# A minibinder on the helical surface of FliJ

Our subject is a stretch of helical surface on FliJ, a flagellar export protein from Bacillaceae. Aromatic and aliphatic side chains run along it, interspersed with polar and charged ones. The binder covering this surface was a helical miniprotein of 65 residues.

Here is the target: MSFRYTLQKVLEIKEKDKQEKQQMYITATQTFEETATQLYNLLKRKEEIESDYRTKLEKGIVVFELQRHQSVMSGLQRNIEEQQFKTNVAREQMVQTQDVLTKSSIDVKTFEIMKERKYEQYLFEEKAKENQFMDEISVQLYVNRNKVRA

And here is the starting binder: MSSAARALAEFFSSEGFESLEEGFEAVGDAFERAEESGELDPADEPYLRLFRRFQEEYREERRRQ

Predicted structure:
Amino acid sequence: MSFRYTLQKVLEIKEKDKQEKQQMYITATQTFEETATQLYNLLKRKEEIESDYRTKLEKGIVVFELQRHQSVMSGLQRNIEEQQFKTNVAREQMVQTQDVLTKSSIDVKTFEIMKERKYEQYLFEEKAKENQFMDEISVQLYVNRNKVRA
Amino acid sequence: MSSAARALAEFFSSEGFESLEEGFEAVGDAFERAEESGELDPADEPYLRLFRRFQEEYREERRRQ
Repeated sequence: MSFRYTLQKVLEIKEKDKQEKQQMYITATQTFEETATQLYNLLKRKEEIESDYRTKLEKGIVVFELQRHQSVMSGLQRNIEEQQFKTNVAREQMVQTQDVLTKSSIDVKTFEIMKERKYEQYLFEEKAKENQFMDEISVQLYVNRNKVRA
Repeated sequence: MSSAARALAEFFSSEGFESLEEGFEAVGDAFERAEESGELDPADEPYLRLFRRFQEEYREERRRQ
């Protein structure tokens, strides 16, 4: 008779739960990377605009160009702050899904260890049954041998 | 959270650095220290991957200028 783990269905349920939490973590990580990438691009744009403006100041600048620069930078700074907020929210979600995944992974491991212990117990009991069967055969052979009379 | 992952998060908060170059240097130093002291763990992987990508892109753009 083969080994049968009575909580096998529970283990399978926990494995499915872990897979669902893993997907949630993957999705949250992707969102974090996307929002952080957009923020990085905005920060690069800010540096480019500041560098170009510095060069123009060295050569002389008219009031219209100063006003345009201030308008562009004000809009860009608002976008950066908005993106910083989105990136931080995505980071918090990623951390939360990571914590949930870790807890789910521990549940699966717990049931895996229980299954391993039950399998070891099964092997011990099968060995004991084999030993008892062999002892019974030996006794029967001895009894049969003694029935023979000349 | 490792100190390196915290440094990257602070880099994105905008109040810790005057420039991207200064930010990359600070975050890079934090990751180097964490790697040398063995503080990096699997939880840091998304931050490290993102940092390396941004750093490479930034360096390549600087070479073209």

All structures and binding effects were predicted by computer; none was measured. In each trial, a script made replacements in the parent sequence, meaning the best design up to that point. Replacements always refer to binder residues.

## The nonpolar contacts of helices 2 and 3

Trial 1 made Leu20→Met + Leu50→Phe, and binding was predicted to be severely compromised. In the parent sequence, Leu20 on helix 2 lay against the target's Leu43, Lys44 and Glu47, while Leu50 on helix 3 rested on the target's Phe32 and Glu33. The variant could not be placed reliably on FliJ. Both new side chains were still hydrophobic, which suggested that shape mattered at one or both sites.

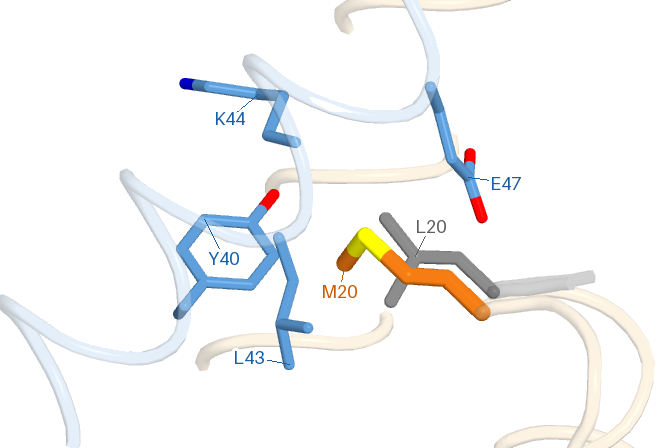
Binder Leu20→Met, with the old side chain in gray, the new one in orange, and target Tyr40, Leu43, Lys44 and Glu47 in blue. Throughout, dashed lines are the polar contacts of just the one model drawn; the discussion ignores those that don't recur across predictions.

Trial 2, Ser13→Pro + Phe54→Lys, was classified by the prediction as strongly affinity-reducing. Ser13, in a binder loop, had only brushed the target's Gln84, but Phe54 on helix 3 had covered the target's Ala36, Thr37 and Tyr40. No dependable bound arrangement emerged. A charged lysine was probably a poor substitute for that ring, although proline could also have distorted the loop.

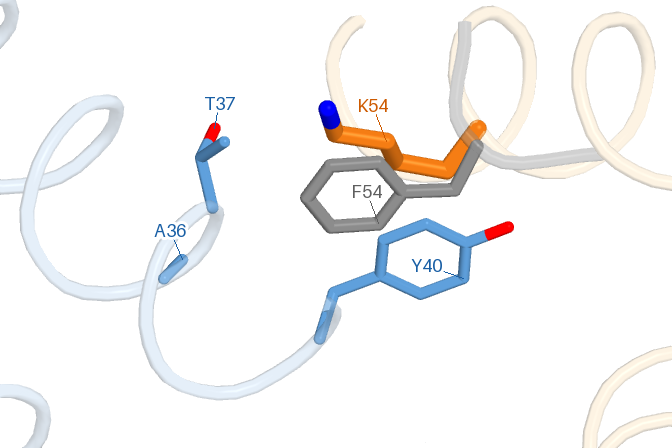
Binder Phe54→Lys beside target Ala36, Thr37 and Tyr40.

In trial 3, Ala43→Gly + Leu50→Phe sharply reduced predicted affinity. The binder's Ala43, on helix 3, had made only glancing contact with the target's Gln98. With the variant's placement uncertain, we can only infer a cause: glycine may have loosened the helix, or phenylalanine may have fitted badly where leucine had met the target's Phe32 and Glu33.

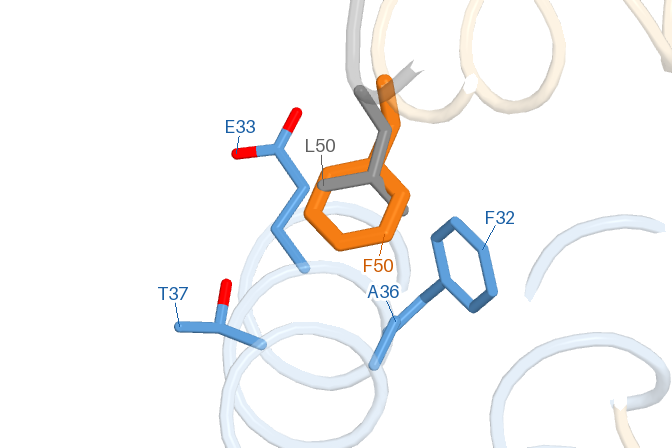
Binder Leu50→Phe among target Phe32, Glu33, Ala36 and Thr37.

For the binder carrying Leu50→Phe + Phe54→Tyr in trial 4, modelled association was disfavored relative to the parent sequence. Binder Phe50 lay on the target's Ala36, giving up leucine's contacts with Phe32 and Glu33. Binder Tyr54 still touched the target's Thr37 and Tyr40, but left Ala36. It also hydrogen-bonded to Thr37, while binder Arg53 lost its own bond to that residue. The new bond thus looked like an exchange that did not repay the altered packing.

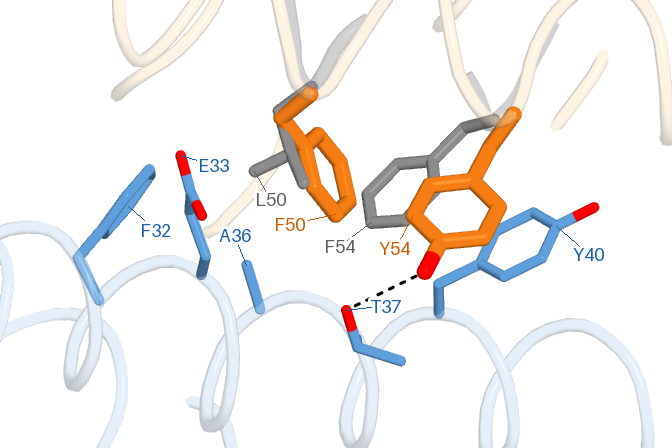
Binder Leu50→Phe + Phe54→Tyr facing target Phe32, Glu33, Ala36, Thr37 and Tyr40.

## Opposite ends of the covered surface

With Phe11→Leu + Pro46→Val in trial 5, affinity was predicted to increase. Early in binder helix 3, valine kept proline's contacts with the target's Thr29 and Met94 and also reached Phe32. On helix 1, Leu11 grazed the target's Leu43, whereas Phe11 had made no consistent contact. Fuller nonpolar packing by valine was a plausible explanation, but the replacements arrived together and neither could be credited alone. Both entered the parent sequence.

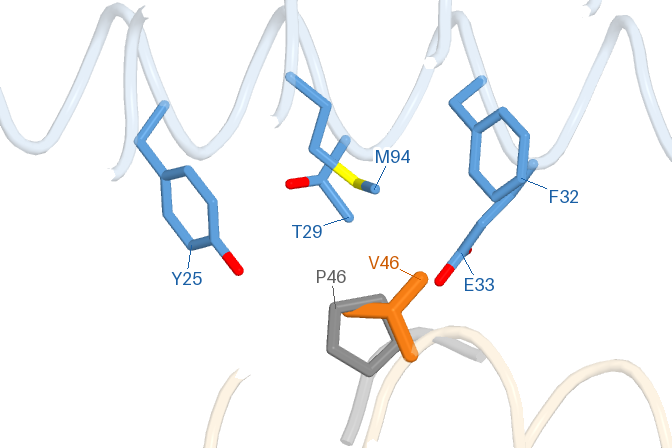
Binder Pro46→Val near target Tyr25, Thr29, Phe32, Glu33 and Met94.

Trial 6, Ser14→Asp + Leu20→Pro, gave a large loss of predicted affinity. Binder Ser14 had sat in a loop, just within reach of the target's Gln77 and Gln84. Binder Leu20 had supplied both side-chain packing and a backbone hydrogen bond to the target's Glu47. Proline lacks an amide hydrogen and has less reach than leucine, so it may have disturbed both, though there was no trustworthy complex in which to check.

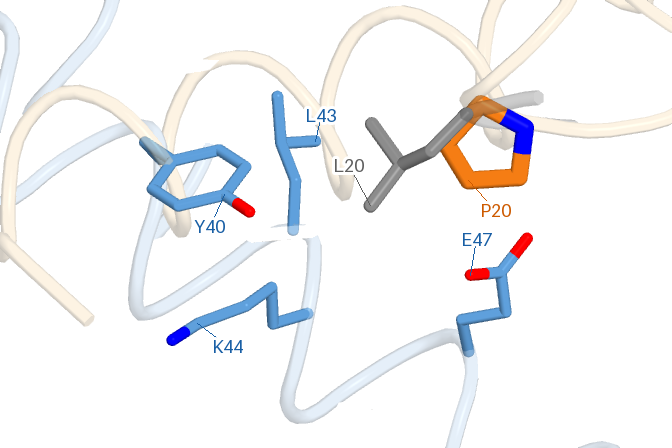
Binder Leu20→Pro, overlaid on the parent's pose, with target Tyr40, Leu43, Lys44 and Glu47.

## Around the target's Tyr40 and Glu47

When trial 7 made Phe24→Tyr + Tyr58→Phe, binding was expected to suffer greatly. Phe24 on binder helix 2 had leaned against the target's Tyr40, and Tyr58 on helix 3 had hydrogen-bonded to the target's Glu47. The variant found no convincing position on FliJ. Removing the hydroxyl at 58 ruled out that side-chain bond, while adding one at 24 may have put a polar group somewhere it lacked a partner.

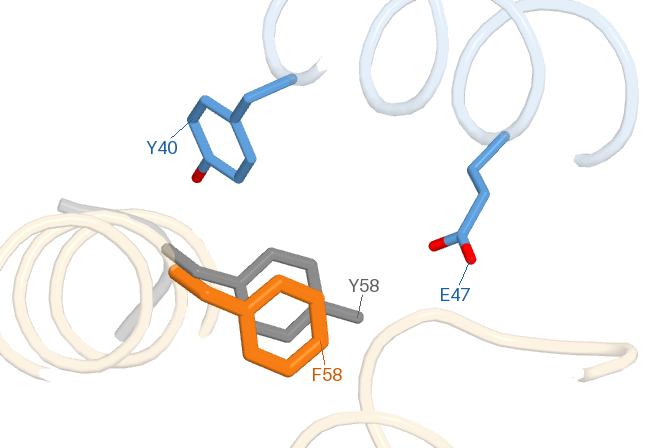
Binder Tyr58→Phe beside target Tyr40 and Glu47.

Trial 8, Leu11→Phe + Phe54→Tyr, was computed to be affinity-reducing. The restored binder Phe11 skimmed the target's Leu43, much as leucine had. Binder Tyr54 hydrogen-bonded to the side chain and backbone of the target's Thr37, but again lost contact with Ala36. Neither trial with Tyr54 isolated it, yet both suggested that an added hydrogen bond need not help: polar groups must shed water to form it, and nonpolar packing may be sacrificed.

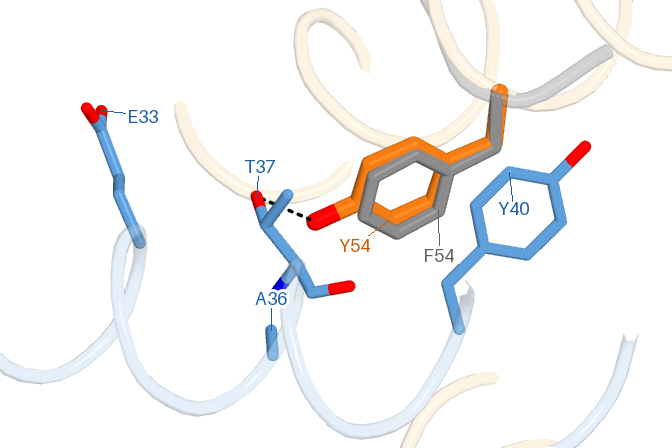
Binder Phe54→Tyr against target Glu33, Ala36, Thr37 and Tyr40.

In trial 9, Leu20→Ile + Val46→His greatly lowered predicted affinity. The binding geometry was too uncertain to assign new contacts. Isoleucine branches closer to the backbone than leucine and may have fitted less well beside the target's Leu43. Histidine, meanwhile, brought a larger, polar ring to the site where valine had met the target's Thr29, Phe32 and Met94. Either could have been responsible.

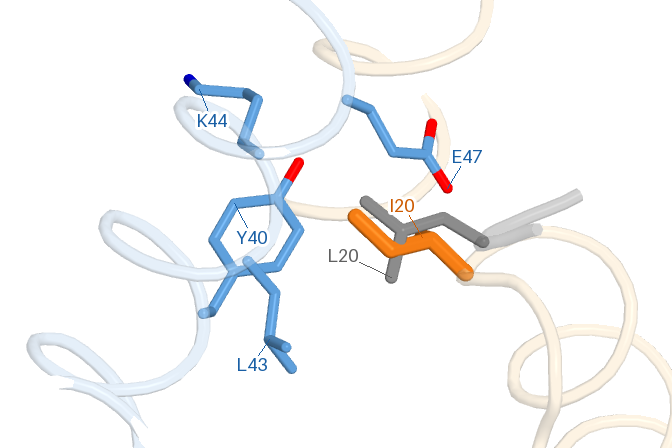
Binder Leu20→Ile near target Tyr40, Leu43, Lys44 and Glu47.

## Along helix 3 and its neighbors

With Ser19→Thr + Tyr58→Ala in trial 10, predicted association was less favorable than for the parent sequence. Binder loop position 19 stayed in marginal contact with the target's Glu47. Binder Ala58, however, lost tyrosine's hydrogen bond and packing with that glutamate and scarcely reached the target's Tyr40. Binder Phe54 also came away from the target's Ala36, hinting that the tyrosine had helped seat this part of helix 3.

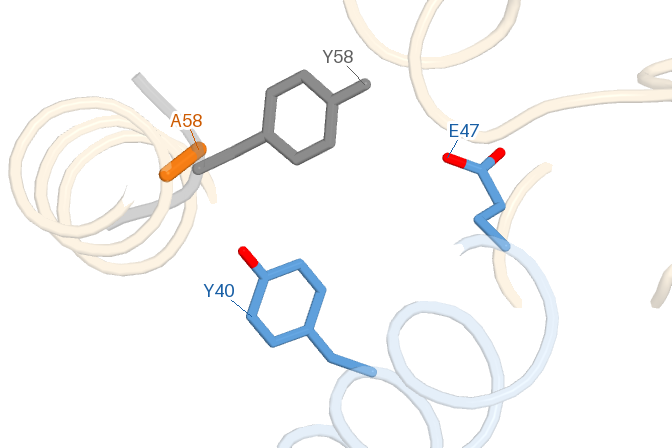
Binder Tyr58→Ala with target Tyr40 and Glu47.

Following Ser14→Gln + Tyr47→Gly in trial 11, affinity was expected to decrease. The loop's faint contacts were unchanged. Binder Tyr47 had spanned the target's Phe32, Arg91 and Met94, whereas glycine kept only a light touch on Phe32. Binder Phe12 lost its packing against the target's Ala36 as well. The missing ring, together with glycine's weak tendency to form helices, offered a likely explanation.

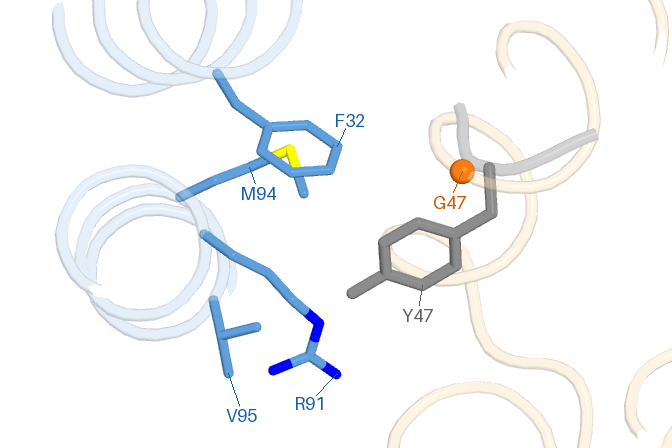
Binder Tyr47→Gly facing target Phe32, Arg91, Met94 and Val95.

Trial 12 made Leu8→Met + Glu57→Asp, and binding was predicted to improve. Glu57 on binder helix 3 had hardly engaged the target's Tyr40. The shorter aspartate nestled against it, hydrogen-bonded to it and formed a salt bridge with the target's Lys44, although binder Tyr58 stopped packing against the target's Glu47. The same charge was apparently better placed on a shorter side chain. Position 8 on helix 1 had no persistent target contact before or after, but an effect within the binder remained possible. Both replacements were carried forward.

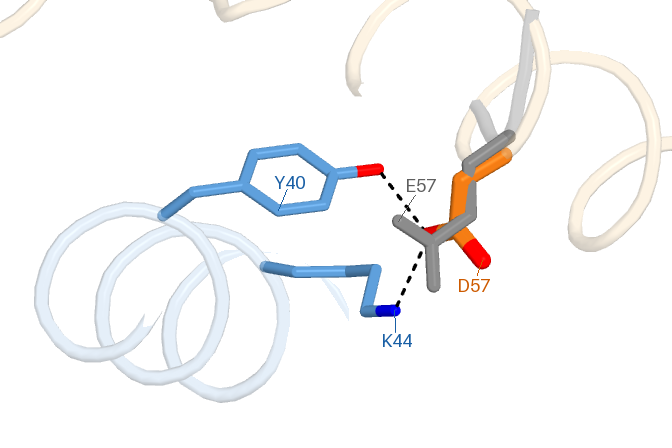
Binder Glu57→Asp beside target Tyr40 and Lys44.

## The target's strip from Phe32 to Leu43

Trial 13, Phe12→Gln + Leu50→Val, was predicted to be strongly affinity-reducing. On binder helix 1, Gln12 preserved the contact with the target's Leu39 and the backbone hydrogen bond to Gln84, but no longer covered Ala36. Binder Val50 reached the target's Glu33 but not Phe32. Binder Tyr58 regained its packing on the target's Glu47, which seemingly could not offset thinner coverage of the nonpolar strip.

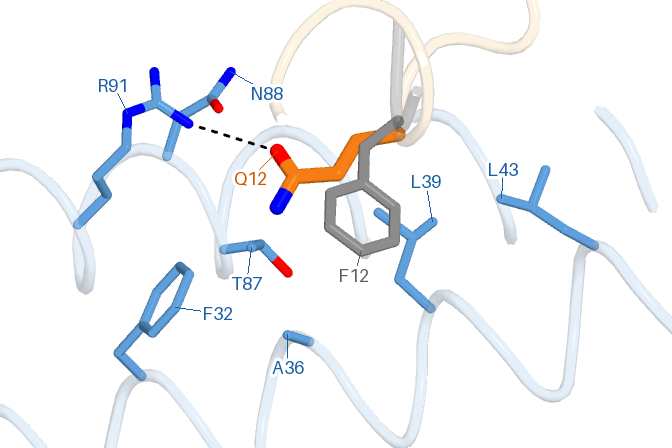
Binder Phe12→Gln amid target residues including Phe32, Ala36, Leu39 and Leu43.

In trial 14, Leu20→His + Leu50→Arg cut computed affinity steeply. No reliable complex was obtained. Although both binder leucines had touched target glutamates, they had also covered the target's Leu43 and Phe32, respectively. Polar or charged replacements probably served those surfaces poorly. A nearby glutamate does not necessarily call for a positive partner, since its methylene groups also offer packing surface.

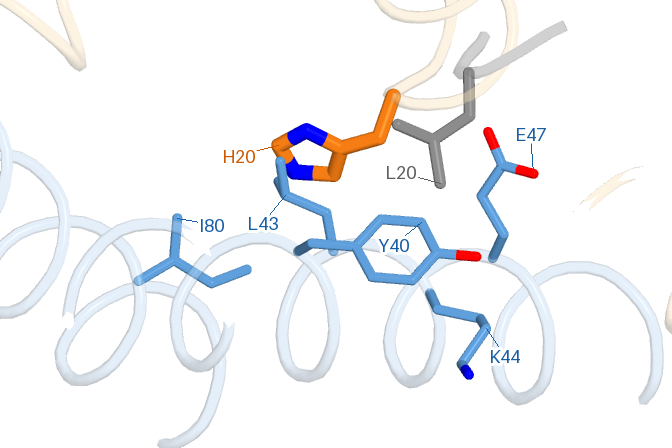
Binder Leu20→His, superimposed on the parent's pose, with target Tyr40, Leu43, Lys44, Glu47 and Ile80.

For Tyr47→Ile + Leu50→Lys in trial 15, modelled association was heavily disfavored relative to the parent sequence. Both original binder residues had pressed against the target's Phe32, and the variant's position on FliJ was left unresolved. Removing an aromatic ring while introducing a charge nearby may have dismantled that hydrophobic cluster.

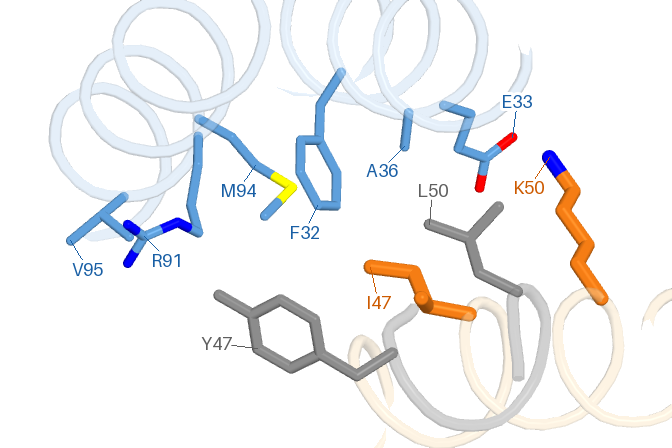
Binder Tyr47→Ile + Leu50→Lys, laid onto the parent's pose, with target Phe32, Glu33, Ala36, Arg91, Met94 and Val95.

## Helix 1 and the target's Gln84 and Arg91

Given Ala7→Arg + Ala9→Leu in trial 16, affinity was expected to rise. Neither alanine on binder helix 1 had held a lasting contact with FliJ, nor did Arg7. Leu9 reached the target's Arg91, whose long aliphatic stem can support a nonpolar neighbor. Elsewhere, binder Val46 gained contact with the target's Glu33, and binder Tyr47 lost contact with the target's Met94. Leucine's added reach was the most visible explanation, though arginine may have contributed. Both joined the parent sequence.

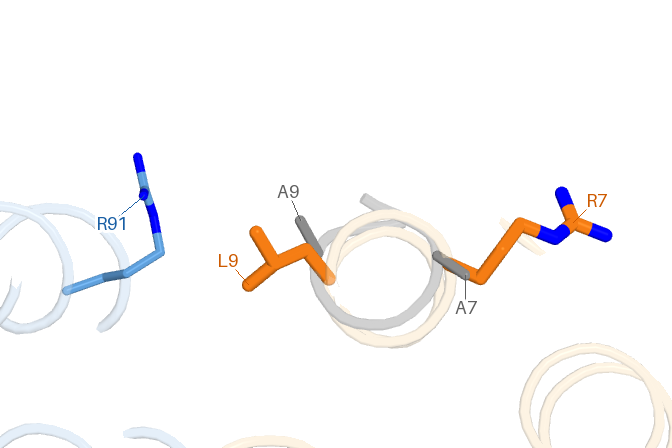
Binder Ala7→Arg + Ala9→Leu with target Arg91.

Trial 17, Phe12→Thr + Tyr47→Phe, produced a large predicted affinity loss. Binder Thr12 touched the target's Leu39 and Leu43 and hydrogen-bonded to Gln84 through its side chain, but lost Ala36 and the earlier backbone bond. Binder Phe47 lay against the target's Phe32 and Arg91. These contacts did not readily explain so large a loss. Threonine may simply have buried much less surface, or the tyrosine hydroxyl may have mattered.

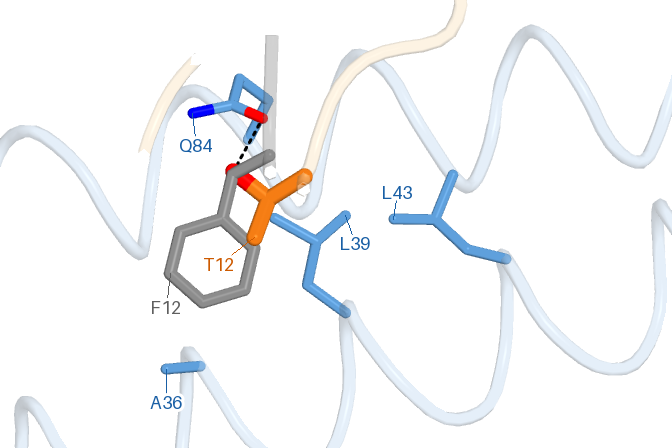
Binder Phe12→Thr near target Ala36, Leu39, Leu43 and Gln84.

## The interface as a whole

The best design came from trial 16 and was predicted to bind far better than the start. It carried Ala7→Arg + Leu8→Met + Ala9→Leu + Phe11→Leu + Pro46→Val + Glu57→Asp, and its interface was modelled with confidence.

Here is its sequence: MSSAARRMLELFSSEGFESLEEGFEAVGDAFERAEESGELDPADEVYLRLFRRFQEDYREERRRQ

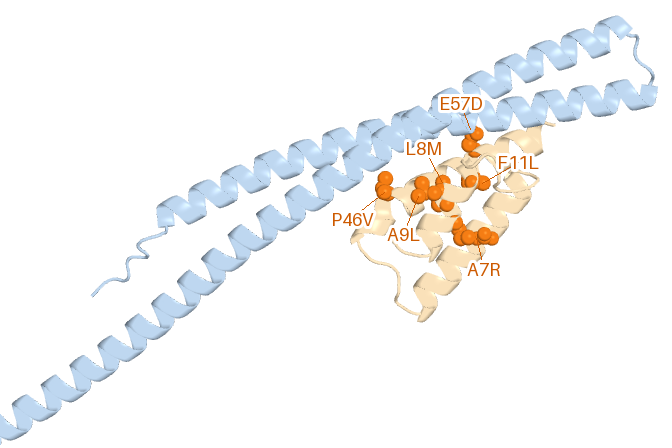
The final complex, with FliJ in pale blue, the binder in pale orange, and side chains that differ from the start as orange spheres.

So what did FliJ want from a binder? The predictions favored keeping a closely fitted hydrophobic center: binder Phe12 and Phe54 around the target's Ala36, binder Leu20 against the target's Leu43, binder Phe24 against the target's Tyr40, and binder Tyr47 and Leu50 on the target's Phe32. They also favored designs that extended this packing with the binder's aliphatic Val46 and Leu9.

The favored designs lined helix 3 with matched polar partners. Binder Arg49 paired with target Glu33, binder Arg53 with target Thr37, and the hydroxyl of binder Tyr58 with target Glu47. The binder's short, acidic Asp57 engaged target Tyr40 and shared target Lys44 with binder Glu61.

Because replacements came in pairs, the lessons for single positions remain inferences. With that caution, the predictions favored avoiding proline, charged or more polar side chains in the hydrophobic center, and keeping the rings at binder positions 12, 47, 54 and 58. Even variants with hydrophobic alternatives at 20 or 50 fared worse. The predicted gains came with that center preserved and the contacts around it refined.